Stepwise replacements in a nanobody against TusE

The target was the bacterial sulfurtransferase TusE: MTQKKVNTGSSSGRDRYLRSIAGCDIYFDWEDFLWDPTDWTESVAIELAMELGMEGLEEVHWRVIRFMREYYFYHGRSPLNKDLKAGTKMSLMELEVLFPQGIRLGARRLAGLPNPKACL

The starting nanobody, numbered sequentially along its chain, was: EVQLVESGGGLVQPGGSLRLSCAASGSIPVFFRMAWYRQAPGKGRELVAGILIGDSTNYADSVKGRFTISRDNAKNTLYLQMNSLRPEDTAVYYCAFKKSPLRNSPKNTYWGQGTLVTVSS

Co-folded model of the target and the binder:
Amino acid sequence: MTQKKVNTGSSSGRDRYLRSIAGCDIYFDWEDFLWDPTDWTESVAIELAMELGMEGLEEVHWRVIRFMREYYFYHGRSPLNKDLKAGTKMSLMELEVLFPQGIRLGARRLAGLPNPKACL
Amino acid sequence: EVQLVESGGGLVQPGGSLRLSCAASGSIPVFFRMAWYRQAPGKGRELVAGILIGDSTNYADSVKGRFTISRDNAKNTLYLQMNSLRPEDTAVYYCAFKKSPLRNSPKNTYWGQGTLVTVSS
């Protein structure tokens, strides 16, 4: 688990790993973010949530996840905290209660969006 | 620490209405879920209605259209408006406030003491 090597931006097998999830073989990076956001499905999100110890994903979780994905594909980047507050009409405190692993390691991973540390 | 106190239960005729209240006091965090449960004599506890962070609501099929859950954040109070009451709604009603969607979070749920609702035919 060497996170230092991600700065190369390489798509080689050494910088990503394959796992079987939701009936599909999907690549992940060193922090368990999806390598390619287009591989995401709702079934993938559900399985990741269960791995994080969540009881499941409720309607309000899906509202945030869908906002994040729609924002990403329209703008070419993940929403900033201000964009999340405006788009979901929830405070950051409420969002962090909703996603116990936080916005980056919880909501962003469940939304299947790229690791912000993977680009440089 | 959070304490929950229910009120508003009582005896009512079929077709009548009651409004239950659940007041939270103490060091009140942001809750993931606030809900009403009920337990009829000889039966298990069942979910009646819940309201999640972000204000989405859900209802048991048996109460849908008759009961309305709501909250007043300024008063830290959860409500259940119960209309068109039936004898099968007779139960002890409990409010429950849950801090986190995690399965194994310690002290995750706070419960009230319960309030009895009797619908007498």

All structures and binding effects here are computed predictions, not measurements.

With Phe32→Pro + Gly54→Val in the binder, predicted binding weakened sharply. In CDR1, Phe32 had rested against target His61 and Leu98, while Gly54 in CDR2 had made a backbone hydrogen bond to target Arg63. The mutant could not be placed reliably, so its contacts were unknown. Losing the ring or crowding the glycine site could each have been responsible.

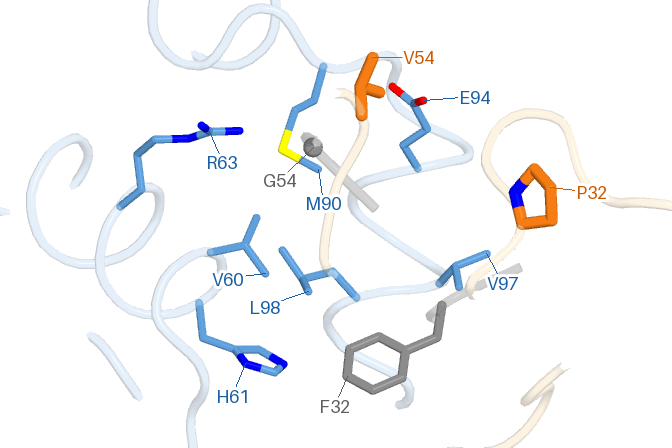
Phe32→Pro + Gly54→Val laid onto the earlier pose, with old side chains gray, new ones orange and target residues, including His61, Arg63 and Leu98, blue. The close-ups each come from a single predicted structure, whose polar contacts are dashed; only those that persist from model to model count as bonds in the text.

Leu52→His + Ser56→Asn + Leu102→His rendered the binder far less potent than the starting design in the prediction. Binder Leu52 had lain against target Glu58 and Val60, Ser56 had grazed target Glu59, and Leu102 in CDR3 had covered target Gly53, Met54 and Pro100. No dependable pose emerged, perhaps because polar histidines suited these packing sites poorly.

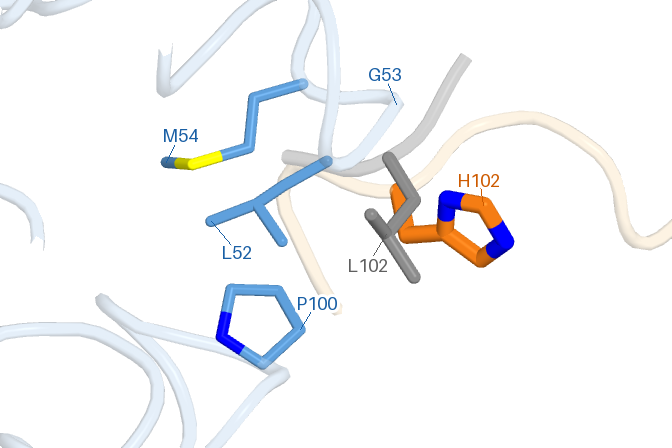
Leu102→His laid onto the earlier pose, near target Gly53, Met54 and Pro100.

When Pro101→Gly was introduced, modelled binding improved. The CDR3 proline had touched target Met54 and Pro100 and formed a hydrogen bond, backbone to backbone, with target Glu55. Glycine gave up the packing but kept the bond. The contacts alone did not explain the gain, though a freer backbone may have let the loop settle with less strain. This mutant became the best design so far.

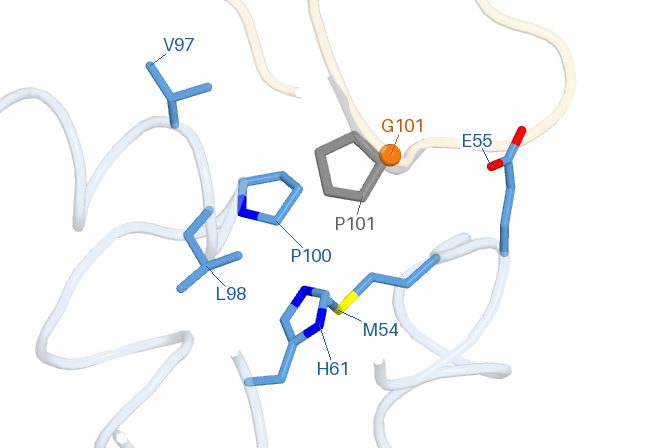
Pro101→Gly beside target Met54, Glu55 and Pro100.

With Phe32→Trp in place, the binder was predicted to fall far short of the best design so far. Phenylalanine had fitted against target His61 and Leu98, whereas the tryptophan mutant found no convincing position. Since this replacement came alone, it suggested that being aromatic was not enough and that the double ring was too bulky.

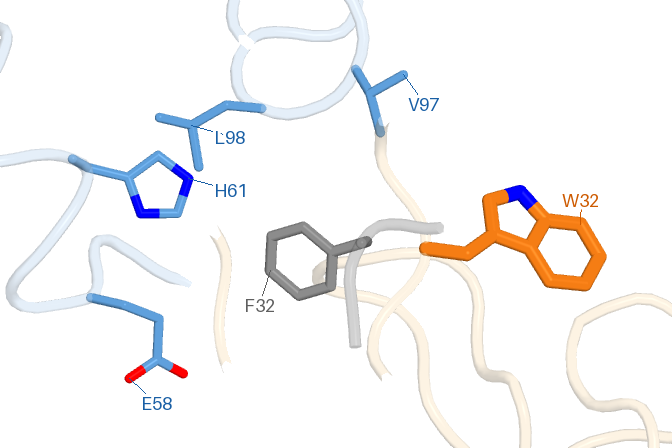
Phe32→Trp overlaid on the earlier pose, near target His61 and Leu98.

The Phe31→Ile + Phe32→Leu mutant was predicted to bind much less tightly than the best design so far. Binder Phe31 had only brushed target Val97, while Phe32 had supplied the packing against target His61 and Leu98. The new contacts were uncertain. Both sites stayed hydrophobic, which hinted that a flat ring mattered at one or both, for contact or for the shape of CDR1.

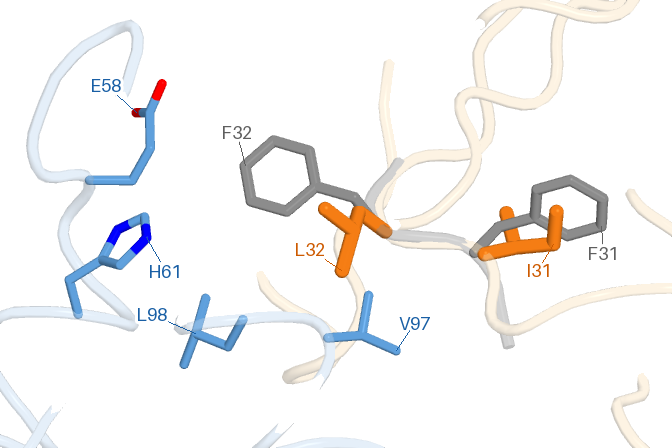
Phe31→Ile + Phe32→Leu overlaid on the earlier pose, near target His61, Val97 and Leu98.

With Phe32→Gly + Lys98→Tyr + Lys99→Met, computed binding dropped steeply. Besides removing the CDR1 ring, the mutant lacked the positive charge through which binder Lys98 in CDR3 had formed a salt bridge with target Glu55. Binder Lys99 had scarcely reached target Val97. Both the ring and the charge were plausible losses, but no trustworthy pose remained and their effects could not be separated.

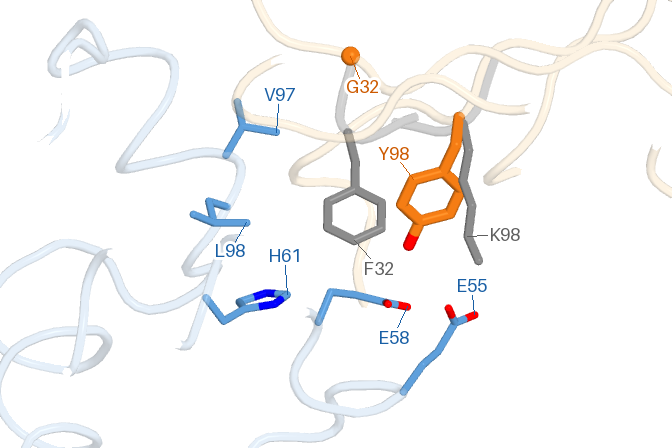
Phe32→Gly + Lys98→Tyr laid onto the earlier pose, near target Glu55, His61 and Leu98.

Arg103→Leu left the binder much less potent, by prediction, than the best design so far. This CDR3 arginine had hydrogen-bonded to the backbones of target Met50 and Met54, joined its own backbone to that of target Gly53, and lain along target Gly53 to Glu55. A leucine side chain cannot donate hydrogen bonds, which probably explained why the mutant had no settled position.

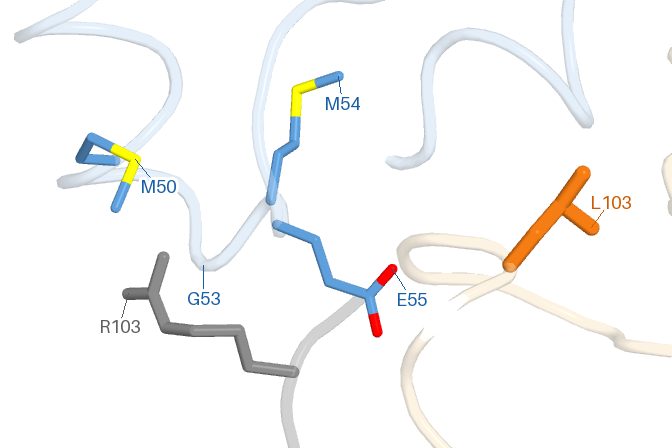
Arg103→Leu overlaid on the earlier pose, near target Met50, Gly53, Met54 and Glu55.

When Gly54→Val + Leu102→Arg was introduced, expected binding weakened greatly. Valine added bulk where the binder backbone had met target Arg63, and arginine brought a charge to the largely nonpolar patch of target Gly53, Met54 and Pro100. Either might have disrupted the fit, but the modelled complex was too uncertain to tell.

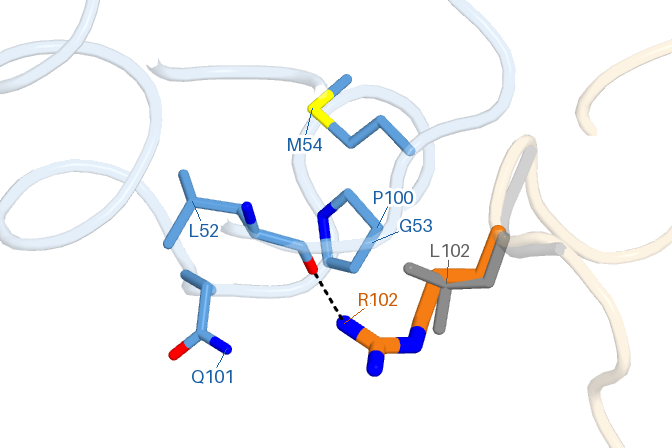
Leu102→Arg beside target Gly53, Met54 and Pro100.

With Leu52→Phe + Ser56→Ile + Leu102→Met in place, the binder outperformed the best design so far in the prediction. In that design binder Leu52 had contacted only target Glu58, and phenylalanine reached Val60 as well. Where Ser56 had skimmed target Glu59, isoleucine nestled against Glu59, Val60 and Arg63. Met102 kept the same partners as leucine. Broader nonpolar packing from CDR2 was a likely reason, since even charged residues offer carbon-rich stems, although no replacement was tested alone. All three were carried forward alongside Gly101.

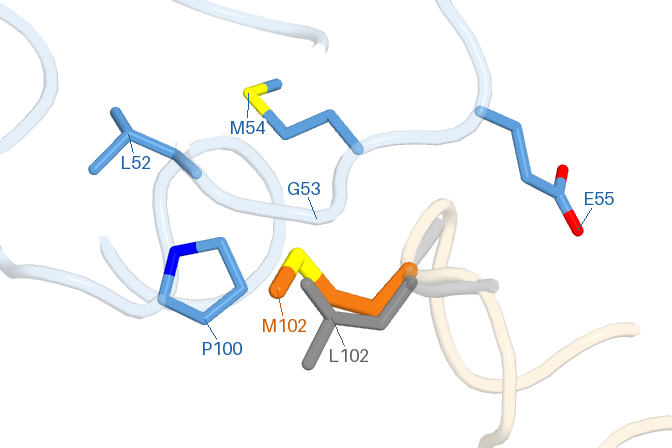
Leu102→Met beside target Gly53, Met54 and Pro100.

The Ile53→Val + Gly54→Ser mutant was computed to bind far less tightly than the new best design so far. Binder Ile53 in CDR2 had sat against target Met90, Glu94, Val97 and Leu98, and Gly54 had bonded to target Arg63. No reliable pose was found. Valine trimmed the packing side chain, while serine may have disturbed a backbone shape that glycine adopts easily.

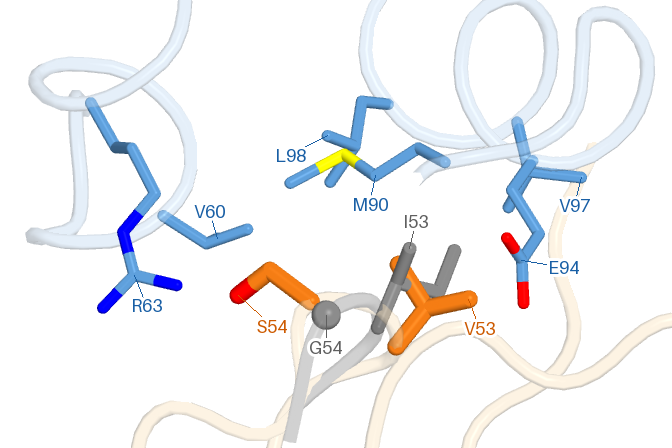
Ile53→Val + Gly54→Ser laid onto the earlier pose, near target Arg63, Glu94 and Leu98.

With Ile53→Phe + Lys98→Arg + Arg103→Glu, predicted binding fell heavily, and the binder's placement became uncertain. Phenylalanine may have crowded the target helix bearing Glu94 and Leu98. Binder Arg98 kept the charge that had paired with target Glu55, but Glu103 could have repelled that same residue and could not donate the former hydrogen bonds to the target backbone.

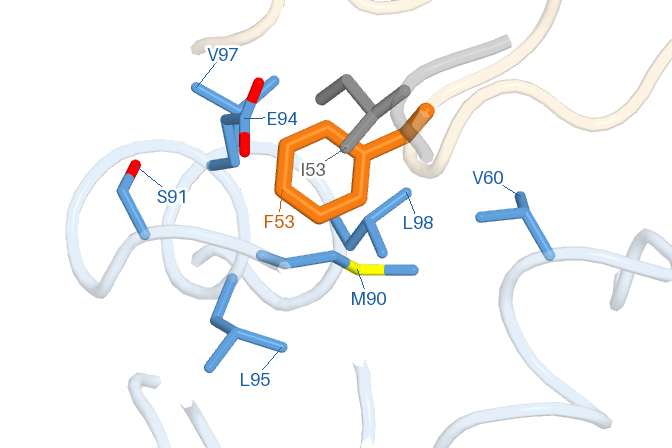
Ile53→Phe overlaid on the earlier pose, near target Met90, Glu94, Val97 and Leu98.

Gly54→Leu + Met102→Asn + Arg103→Lys made the modelled binder far less potent than the best design so far. The mutant, which could not be positioned with confidence, added bulk at the site facing target Arg63 and a polar amide at the site facing target Met54 and Pro100. Lysine preserved arginine's charge but not its broad hydrogen-bonding head. Any of these could have contributed.

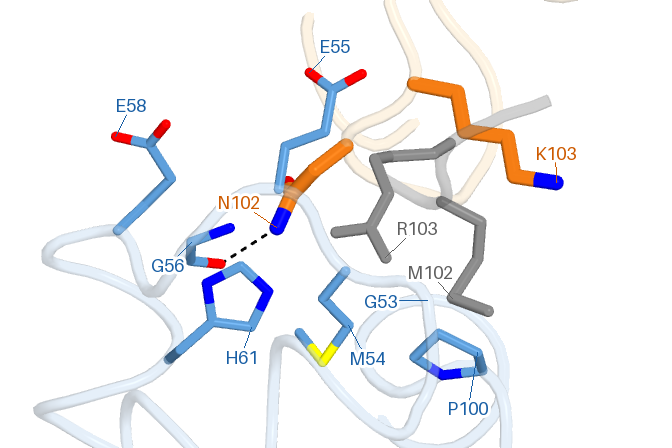
Met102→Asn + Arg103→Lys beside target Gly53, Met54, Glu55 and Pro100.

When Phe32→Ile + Arg103→Thr was introduced, computed binding became much weaker. The ring that had met target His61 and Leu98 was gone, and threonine was probably too short to reach the backbone of target Met50 and Met54. The lack of a credible pose echoed the earlier single replacements at both binder positions.

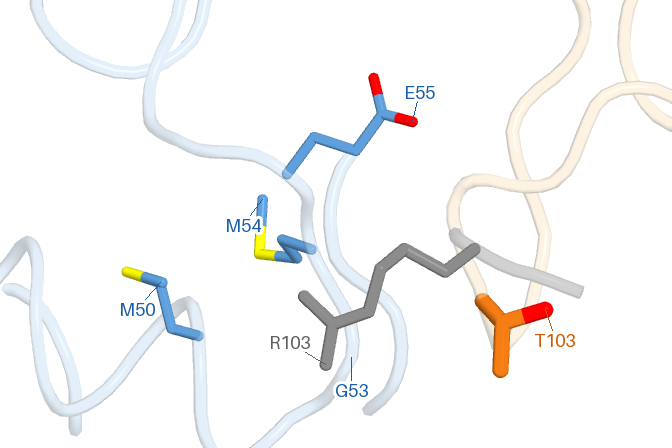
Arg103→Thr beside target Met50, Gly53, Met54 and Glu55.

With Phe32→Tyr + Ile53→Val in place, the binder was predicted to surpass the best design so far. Tyr32 retained the contacts with target His61 and Leu98, consistent with a preference for a single aromatic ring. Val53 still met target Glu94 and Leu98 but no longer Met90 or Val97. These contacts did not account for the gain. Both replacements were kept, and valine's acceptance here cast suspicion on Gly54→Ser in the earlier pairing.

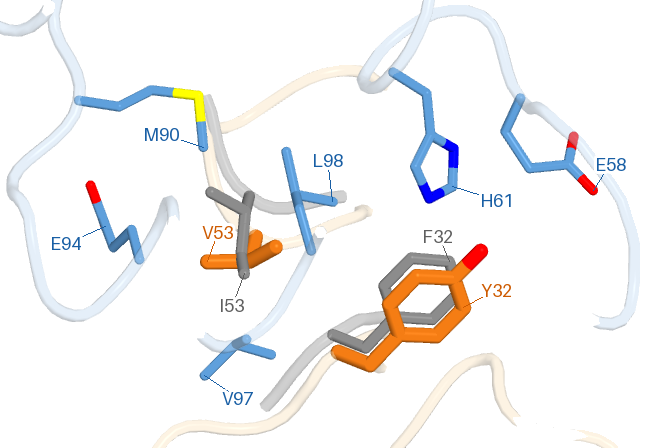
Phe32→Tyr + Ile53→Val beside target His61, Glu94 and Leu98.

The Phe52→His + Gly54→Arg + Arg103→Tyr mutant was expected to bind much less tightly than the best design so far. It altered the ring lying against target Glu58 and Val60, the glycine bonded to target Arg63 and the arginine holding the backbone of target Met50 and Met54. With no dependable pose, added polarity, crowding and lost hydrogen bonds all remained possible causes.

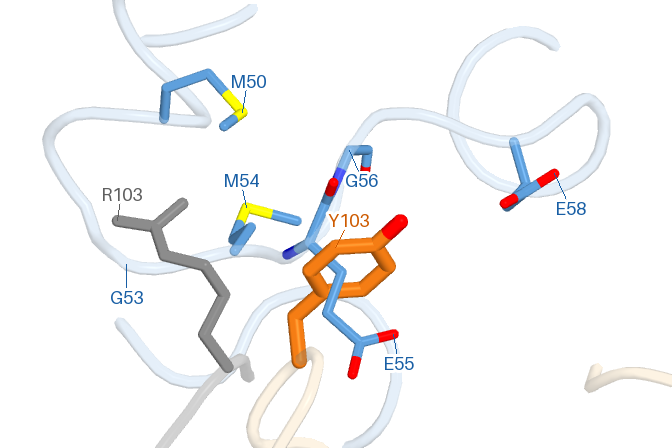
Arg103→Tyr laid onto the earlier pose, near target Met50, Gly53, Met54 and Glu55.

The best design overall carried Phe32→Tyr + Leu52→Phe + Ile53→Val + Ser56→Ile + Pro101→Gly + Leu102→Met. It was predicted to bind far better than the starting nanobody, with moderate confidence in the modelled interface.

Its sequence was: EVQLVESGGGLVQPGGSLRLSCAASGSIPVFYRMAWYRQAPGKGRELVAGIFVGDITNYADSVKGRFTISRDNAKNTLYLQMNSLRPEDTAVYYCAFKKSGMRNSPKNTYWGQGTLVTVSS

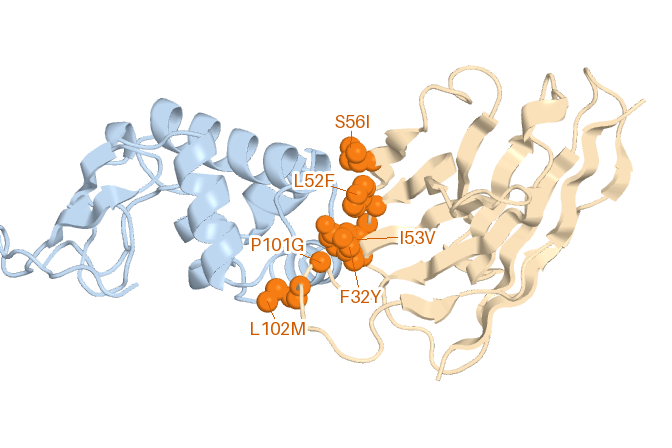
The whole final complex, with the target pale blue, the binder pale orange and side chains that differ from the start as orange spheres.

Against the helices of TusE, the predictions favored well-sized, mostly nonpolar side chains. Binder Val30 met target Met93 and Val97, phenylalanine or tyrosine at 32 met target His61 and Leu98, and valine or isoleucine at 53 met target Glu94 and Leu98. Binder Phe52 and Ile56 covered the surface around target Val60. Along the target loop from Gly53 to Glu55, the predictions favored a binder with Lys98 for the salt bridge, glycine at 101 for a backbone hydrogen bond, methionine or leucine at 102 for packing, and Arg103 to grip the target backbone.

The clearest things to avoid, each tested alone, were tryptophan at binder position 32 and leucine at 103. The predictions also disfavored every other mutant that removed Arg103, gave position 54 a side chain, left 32 without an aromatic ring or made 52 or 102 polar, although those replacements always came in combination.